The target was a bacterial PadR N-terminal domain-containing transcription regulator.

Target sequence: MTQRHGFIGEFEQMVLLAVLQLGTAAYGPDISDELEQKANRRVSRGALYSSLDRLKHKGFLRWEIEGATSERGGHPKRRFEVTPAGLKALRAAHQALANLTAGLEEVLG

Starting antibody Fv, numbered sequentially along each chain: VH: EVQLVESGGGLVQPGGSLRLSCAASGFDLLDYYIHWVRQAPGKGLEWVAYILALINKTSYADSVKGRFTISADTSKNTAYLQMNSLRAEDTAVYYCARGSVSQFSGFDYWGQGTLVTVSS VL: DIQMTQSPSSLSASVGDRVTITCRASQSIGNALAWYQQKPGKAPKLLIYSASKLQSGVPSRFSGSRSGTDFTLTISSLQPEDFATYYCQQAHSRPGRLTFGQGTKVEIK

The two are predicted to dock like this:
């Protein structure tokens, strides 16, 4: 349990945060939009889904497939959720950043 | 032993204000959605609001939006519902409840409720 | 908003009966549905989450199922402690608001 690096990177943190912001409406296109709107991070579709899959393999995300609802080309969608392990990892990263930024309000604004 | 304890209910006149508290124990409030759900006498359940304190994400039912504010003090492990511009239809037992960050898990623990009566 | 139409509003049954309660969502919510039991003067108690998963400590006579937007709570053999009011609740977060069904009161015949 004592991994020092690569446990949850900056972009992975942003993806997890975007999923939390979206709640039960966390689909791939919505996650992409959230990252762009809130974090000014444009990300290719391939890079996003690669990161989502990696986060799932780490146990920080899970997803369910929701079936298509339209005969005219609706497609199944993956709906993503942060797991308890993912939340714990986010809290650890948040606390570490808070500890390192304490007293730097003048510099960081 | 997870517990949620509501307090702050009482009798208030229309247009008045009241603040409800939801004290959590046995878990870190930061890790969960905290919901307020109300039930008017003899009526069904009505969801009121939630907060996810970790990211300060909030949501409100249309019936209370603009009048009620949900907040949390993680140092006290307590959530609050500030209720302003109260109306007779706000008369209810107010429950707080906990939800996992997975929205599929329902509300697994509830407090016993606090009664708010809005009457002239 | 997603509306949950619950039926019947009440029913009378005897100990040992099979009881079925239904909820219909006004749009697709996937499996984002929970069932609660409430006895007079008490807080609701979670029975079923994710449409069909039994909450820890809940007797196996309770089960939930889904067909499209129709959800069913079944009590296979009603017990004296099961006389209560039952609510369904959707937890699909678009637009981030939750709703309950109107409730079903199960009364002793």
């Amino acid at each position: 349990m004592t991994q020092r690096h690569g446990f949850i990177g900056e972009f992975e943190q942003m993806v997890l945060l975007a999923v939390l912001q979206l709640g039960t409406a966390a689909y791939g296109p919505d996650i992409s939009d959230e990252l762009e709107q809130k974090a000014n991070r444009r990300v290719s579709r391939g890079a996003l889904y690669s990161s989502l899959d990696r986060l799932k393999h780490k146990g920080f995300l899970r997803w369910e497939i929701e079936g298509a609802t339209s005969e005219r080309g609706g497609h199944p969608k993956r709906r993503f959720e942060v797991t308890p392990a993912g939340l714990k990892a986010l809290r650890a990263a948040h606390q570490a950043l808070a500890n390192l930024t304490a007293g730097l309000e003048e510099v960081l604004g | 032993e997870v517990q949620l304890v509501e307090s702050g209910g009482g009798l208030v006149q229309p247009g008045g204000s009241l603040r409800l508290s939801c004290a959590a124990s046995g878990f870190d409030l930061l890790d969960y959605y905290i919901h307020w759900v109300r039930q008017a006498p003899g009526k069904g359940l009505e969801w009121v609001a939630y907060i996810l304190a970790l990211i300060n994400k909030t949501s409100y039912a249309d019936s209370v939006k603009g009048r009620f504010t949900i907040s949390a003090d993680t140092s006290k492990n307590t959530a609050y519902l500030q209720m302003n511009s109260l109306r007779a239809e706000d008369t209810a037992v107010y429950y707080c409840a906990r939800g996992s960050v997975s929205q599929f898990s329902g509300f697994d623990y509830w407090g016993q409720g606090t009664l708010v009566t809005v009457s002239s | 908003d997603i509306q949950m139409t619950q039926s019947p509003s009440s029913l009378s049954a005897s100990v040992g009966d099979r009881v079925t309660i239904t909820c219909r969502a006004s749009q697709s919510i996937g499996n984002a549905l929970a069932w609660y039991q409430q006895k007079p003067g008490k807080a609701p108690k979670l029975l079923i989450y994710s449409a069909s998963k039994l909450q820890s400590g809940v007797p196996s006579r309770f089960s939930g199922s889904r067909s499209g937007t129709d959800f069913t709570l079944t009590i296979s053999s009603l017990q004296p402690e099961d006389f209560a009011t039952y609510y369904c609740q959707q937890a699909h977060s678009r637009p981030g608001r939750l709703t309950f069904g109107q409730g079903t009161k199960v009364e002793i015949k």

Every structure and every effect on binding described here was a computational prediction, not a measurement.

## Variant 1: VH 31 and 102

VH D31→L and VH S102→D together left predicted affinity about the same, so the starting design remained the incumbent. In CDR-H1, leucine kept the aspartate's packing against target L87 and R91 but lost its salt bridge to R91. In CDR-H3, the new aspartate traded serine's hydrogen bond to target E81 for a salt bridge to R62, while sitting near E81's like charge. Gains and losses may have cancelled.

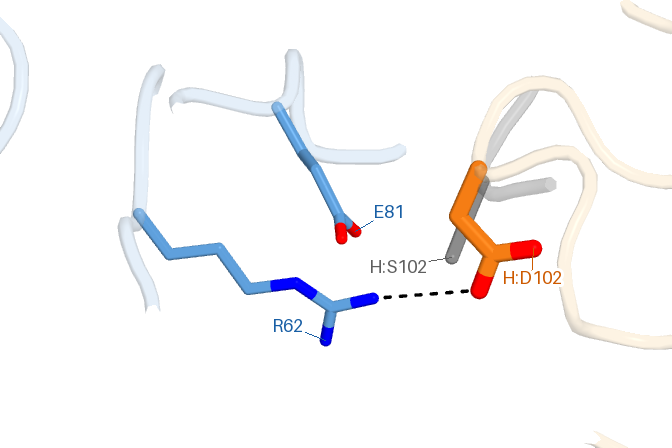
VH S102→D, with the old side chain gray, the new one orange, and target R62 and E81 blue. These views use one predicted model apiece and draw its polar contacts as dashes; the discussion ignores those that don't recur across predictions.

## Variant 2: VH 30 and 57

With VH L30→E and VH K57→I, the modelled interface deteriorated. The CDR-H1 leucine had rested against target R91, while the CDR-H2 lysine had hydrogen-bonded to the backbone of target L20 and Q21. Isoleucine's side chain cannot make such bonds, but this variant could not be placed reliably, so the cause stayed uncertain.

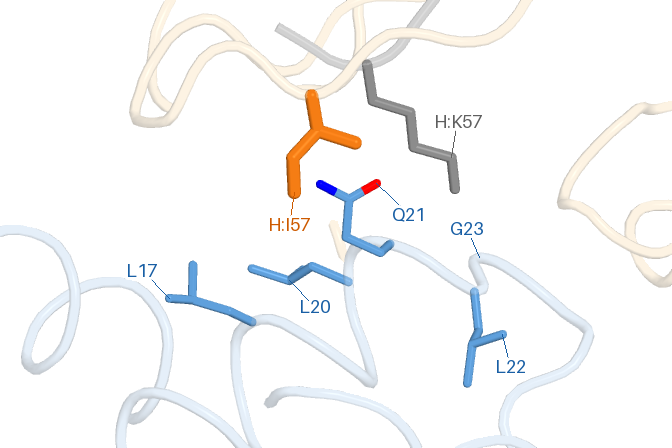
VH K57→I beside target L20, Q21 and L22.

## Variant 3: VH 57

VH K57→Q alone was expected to reduce affinity. No dependable binding geometry emerged to show what glutamine did. Although it can donate hydrogen bonds, it is shorter than lysine and uncharged, suggesting that the target backbone at L20 and Q21 favored a long, positive donor.

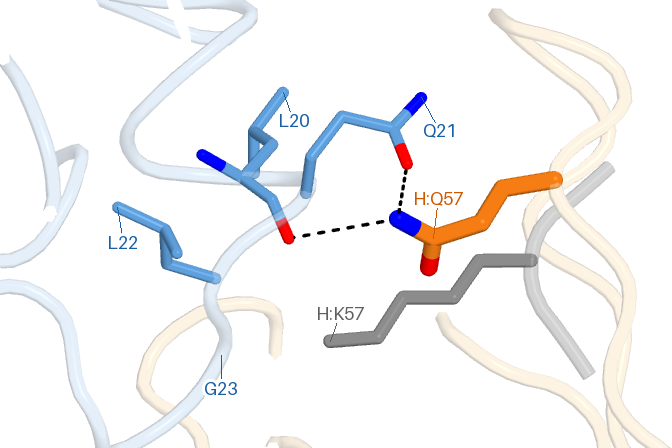
VH K57→Q with target residues L20 through G23.

## Variant 4: VH 54 and VL 93

Pairing VH L54→A with VL S93→G made little difference by the score, and the incumbent stayed. Alanine in CDR-H2 still touched target L87 and R91. Glycine in CDR-L3 gave up serine's side-chain hydrogen bonds to target L22 and T24 but held T24 through its backbone. The binder also shifted, and VL R94 gained a salt bridge to target E34, possibly offsetting the losses.

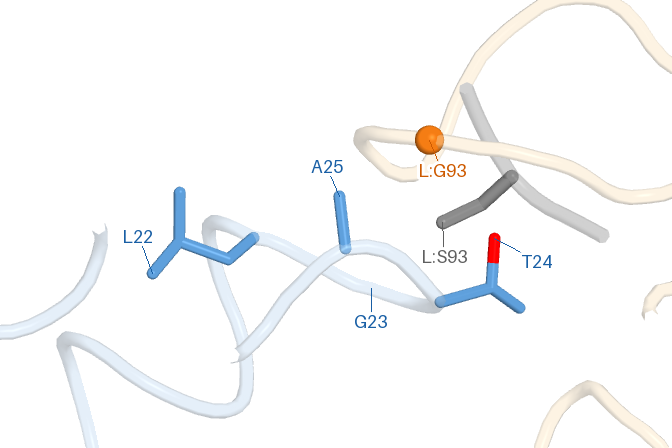
VL S93→G next to target L22, G23 and T24.

## Variant 5: VH 55 and 102

The variant carrying VH I55→V and VH S102→A was inferior by the score. Valine shortened a CDR-H2 side chain that had lain against target L20 and Q21, and alanine removed the hydroxyl that had bonded to target E81. Either could have mattered, but the predicted complex was too uncertain to tell.

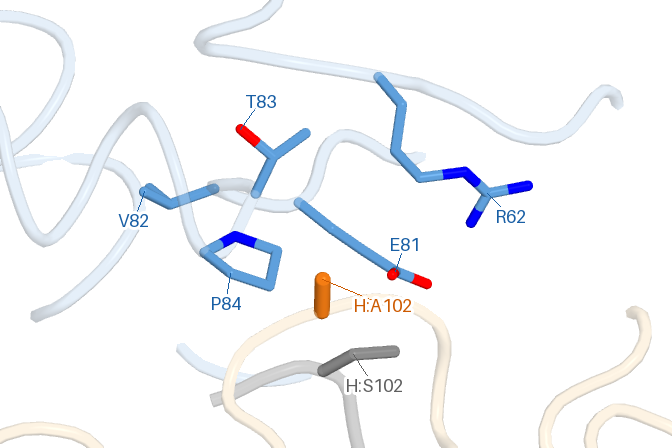
VH S102→A near target R62, E81 and V82.

## Variant 6: VH 52 and VL 94

VH L52→Q with VL R94→F was expected to reduce affinity sharply. The CDR-H2 leucine had only grazed target L20, whereas the CDR-L3 arginine had formed a salt bridge with target D30, which phenylalanine cannot do. Without a trustworthy model of the complex, neither mutation could be singled out.

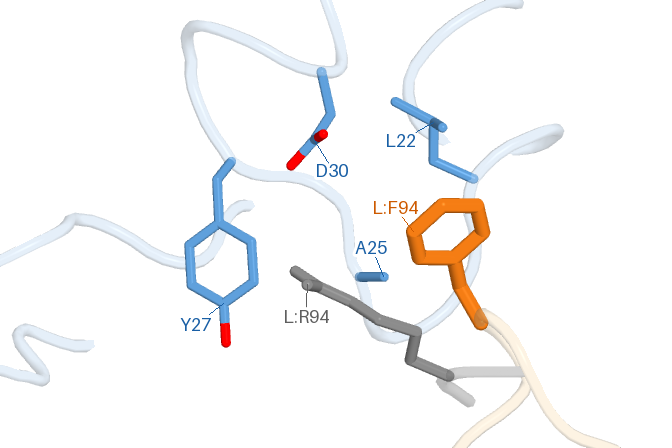
VL R94→F with target L22, A25, Y27 and D30.

## Variant 7: VL 32 and 96

With VL A32→F and VL G96→D, the modelled interface improved, and this variant became the incumbent. Alanine in CDR-L1 had made no lasting contact, but the phenyl ring reached target T24 and R79. Position 96 in CDR-L3 engaged the target neither before nor after. The added packing was thus the likelier contributor, though it was not tested alone. Meanwhile, VH S102 lost its bond to target E81, and VH Q103 its packing against T24.

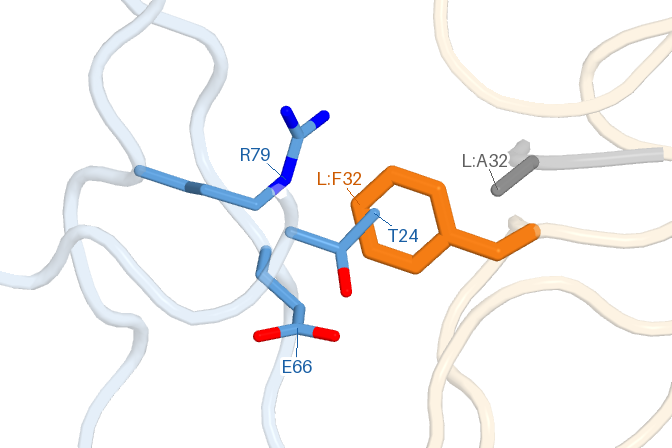
VL A32→F among target T24, E66 and R79.

## Variant 8: VH 104 and VL 32

VH F104→Y, combined with the reversion VL F32→A, was inferior to the new incumbent by the score. The CDR-H3 phenylalanine had been lying against target G23 and T24, while tyrosine merely brushed T24 and E81. Alanine surrendered the packing against target T24 and R79. Both changes thinned the contact around T24, a plausible shared cause.

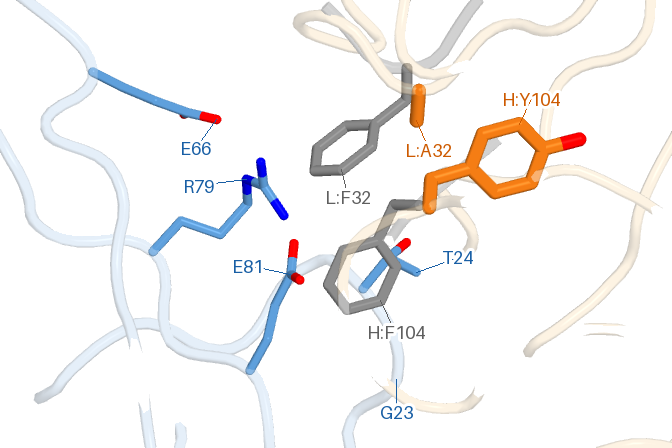
VH F104→Y and VL F32→A around target G23, T24, R79 and E81.

## Variant 9: VL 92

The single mutation VL H92→K was expected to enhance affinity and was carried forward. Histidine in CDR-L3 had skimmed target T24, and lysine made similarly faint contact with T24 and Y27. Its long, flexible side chain may have suited these polar neighbors, but the contacts did not really explain the gain.

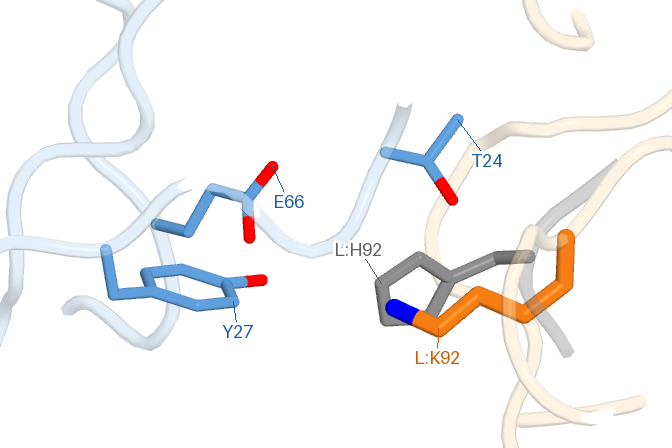
VL H92→K alongside target T24, Y27 and E66.

## Variant 10: VH 55 and 104

After VH I55→L and VH F104→I, the modelled interface deteriorated. Leucine preserved the contacts with target L20 and Q21. At VH 104, phenylalanine had leaned on target E81 in this incumbent, but isoleucine met G23 and T24 instead, and VL S93 lost a hydrogen bond to the T24 backbone. That rearrangement may have been the cost.

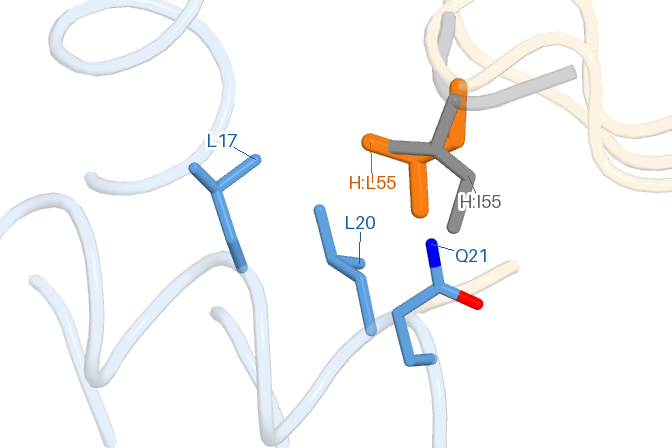
VH I55→L facing target L17, L20 and Q21.

## Variant 11: VH 31

On its own, VH D31→Y was expected to reduce affinity. Tyrosine still lay against target L87 and R91, but the salt bridge to R91 disappeared, as did the contact between VH L54 and that arginine. Since leucine had been tolerated here in variant 1, albeit with a second mutation, the ring's bulk may have mattered alongside the lost charge.

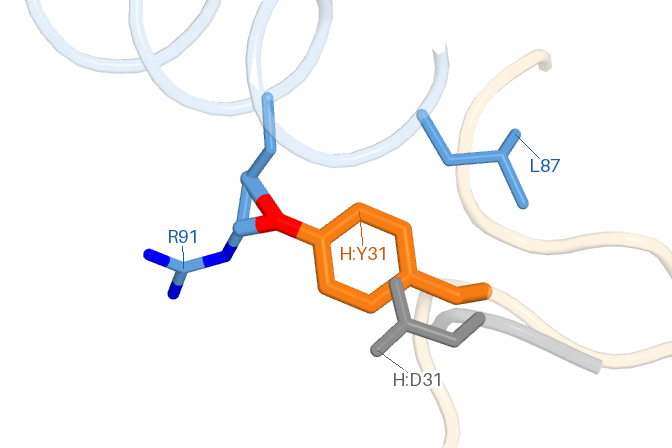
VH D31→Y with target L87 and R91.

## Variant 12: VH 104 and VL 92

VH F104→N plus VL K92→Y proved inferior by the score. The small, polar asparagine made no stable contact where phenylalanine had met target E81. Tyrosine's backbone bonded to target T24 and VH S102 regained its bond to E81, but VL S93 lost its bond to the T24 backbone. The new hydrogen bonds apparently did not repay the losses.

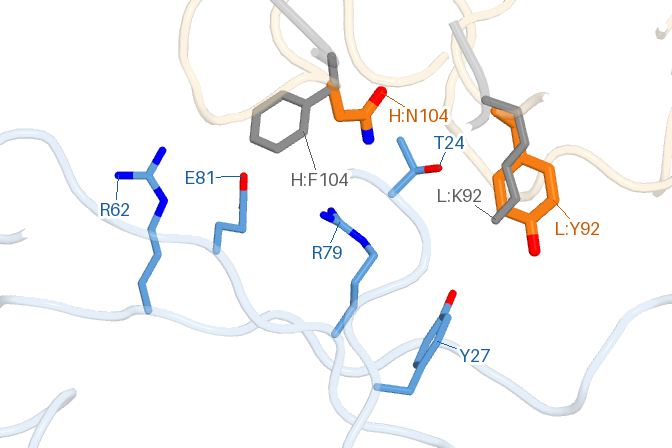
VH F104→N and VL K92→Y near target T24, Y27, R79 and E81.

## Variant 13: VH 31 and VL 94

When VH D31→P came with VL R94→F, the modelled interface deteriorated severely. The mutations removed the salt-bridge partners of target R91 and D30, and proline may also have distorted CDR-H1. No credible placement was found, so these reasons remained inferences. Both variants containing VL R94→F had now fared very poorly, each with a different companion.

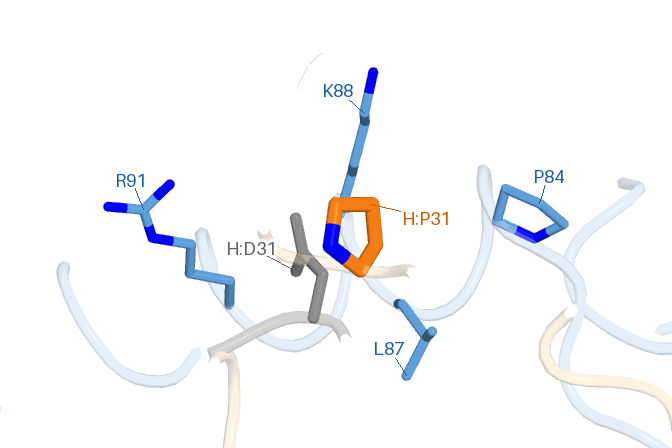
VH D31→P beside target L87, K88 and R91.

## Variant 14: VH 54 and VL 30

VH L54→F with VL G30→Y was superior by the score and became the incumbent. Leucine had reached only target L87 and R91, while phenylalanine also covered L20, L90 and H94, a largely nonpolar helical surface suited to a broad ring. In CDR-L1, where glycine had made no lasting contact, tyrosine hydrogen-bonded to the backbone of target I65 and rested against E66. Both added contacts, so the credit could not be divided.

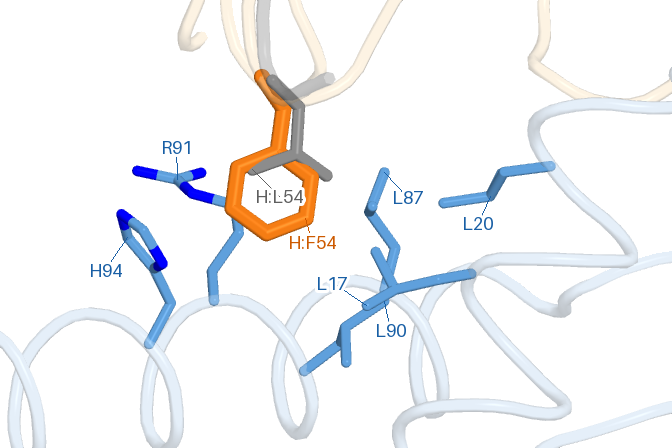
VH L54→F among target L20, L87, L90, R91 and H94.

## Variant 15: VH 33 and VL 30

VH Y33→S and VL Y30→K were expected to reduce affinity greatly. Serine in CDR-H1 lost a light touch on target L20. Lysine gave up tyrosine's hold on target I65 and E66 and only grazed Y27. VH K57 also lost its bond to the target L20 backbone, and new CDR-H3 contacts with target E81 and V82 apparently could not compensate.

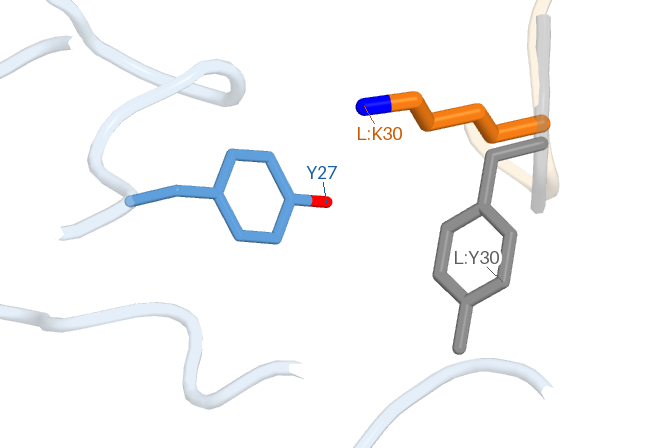
VL Y30→K near target Y27, with the old binder laid onto the new pose.

## Variant 16: VH 54 and VL 28

The combination of VH F54→W and VL S28→P was far inferior by the score. Tryptophan kept most of phenylalanine's partners but exchanged target L20 for L17, while VH D31 lost its packing against target L87, and VH I55 against Q21. Proline in CDR-L1 lost serine's faint contact with target E71. The larger ring may have displaced its neighbors, or proline may have strained its loop.

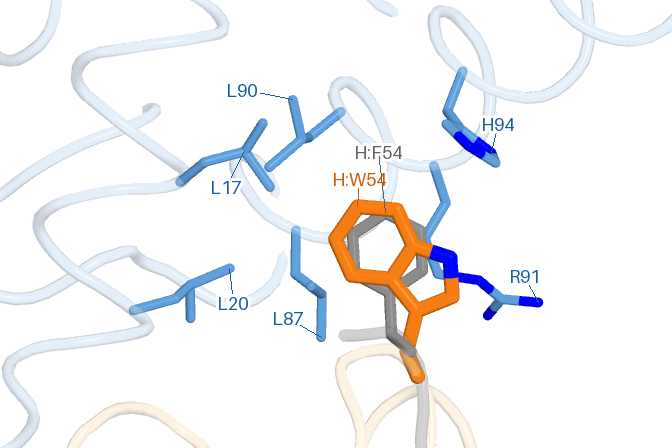
VH F54→W with target L17, L20, L87, L90, R91 and H94.

## What the predictions favored

Variant 14 was the best design, far superior to the start by the score, with a moderately confident modelled interface. It carried VH L54→F together with VL G30→Y, A32→F, H92→K and G96→D.

Final sequence: VH: EVQLVESGGGLVQPGGSLRLSCAASGFDLLDYYIHWVRQAPGKGLEWVAYILAFINKTSYADSVKGRFTISADTSKNTAYLQMNSLRAEDTAVYYCARGSVSQFSGFDYWGQGTLVTVSS VL: DIQMTQSPSSLSASVGDRVTITCRASQSIYNFLAWYQQKPGKAPKLLIYSASKLQSGVPSRFSGSRSGTDFTLTISSLQPEDFATYYCQQAKSRPDRLTFGQGTKVEIK

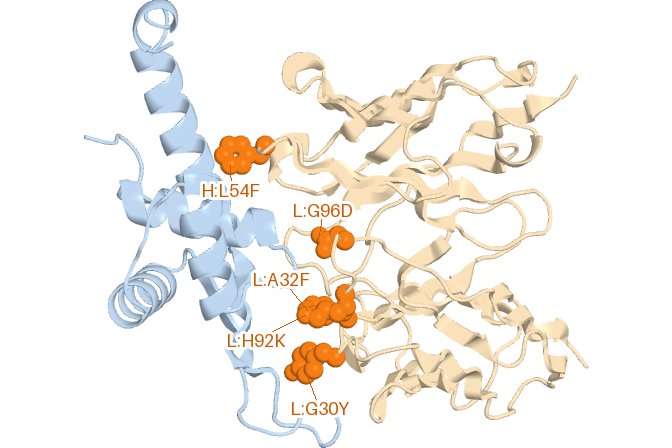
The whole final complex, with the target pale blue, the binder pale orange, and side chains differing from the start as orange spheres.

On the target's helices, the predictions favored nonpolar packing bordered by charge. VH F54 covered the patch around target L20, L87 and L90, with VH I55 and V101 also meeting L20. Acidic VH D28 and D31 paired with target R91, D31 also with K88, while VH K57 donated hydrogen bonds to the target backbone at L20 and Q21.

Along the target's loops and strands, they favored aromatic rings: VL Y30 at target I65 and E66, VL F32 at T24 and R79, and VH F104 at E81. Lysine was preferred to histidine at VL 92 and, in the final model, hydrogen-bonded to target T24 and Y27.

The clearest things to avoid were glutamine at VH 57 and tyrosine at VH 31, each tested alone. Paired mutations argued less directly against replacing VH F104, VL Y30 or VL F32, and against enlarging VH F54 to tryptophan. They also favored keeping arginine over phenylalanine at VL 94, although in the final model it rested against target A25 without its earlier salt bridge.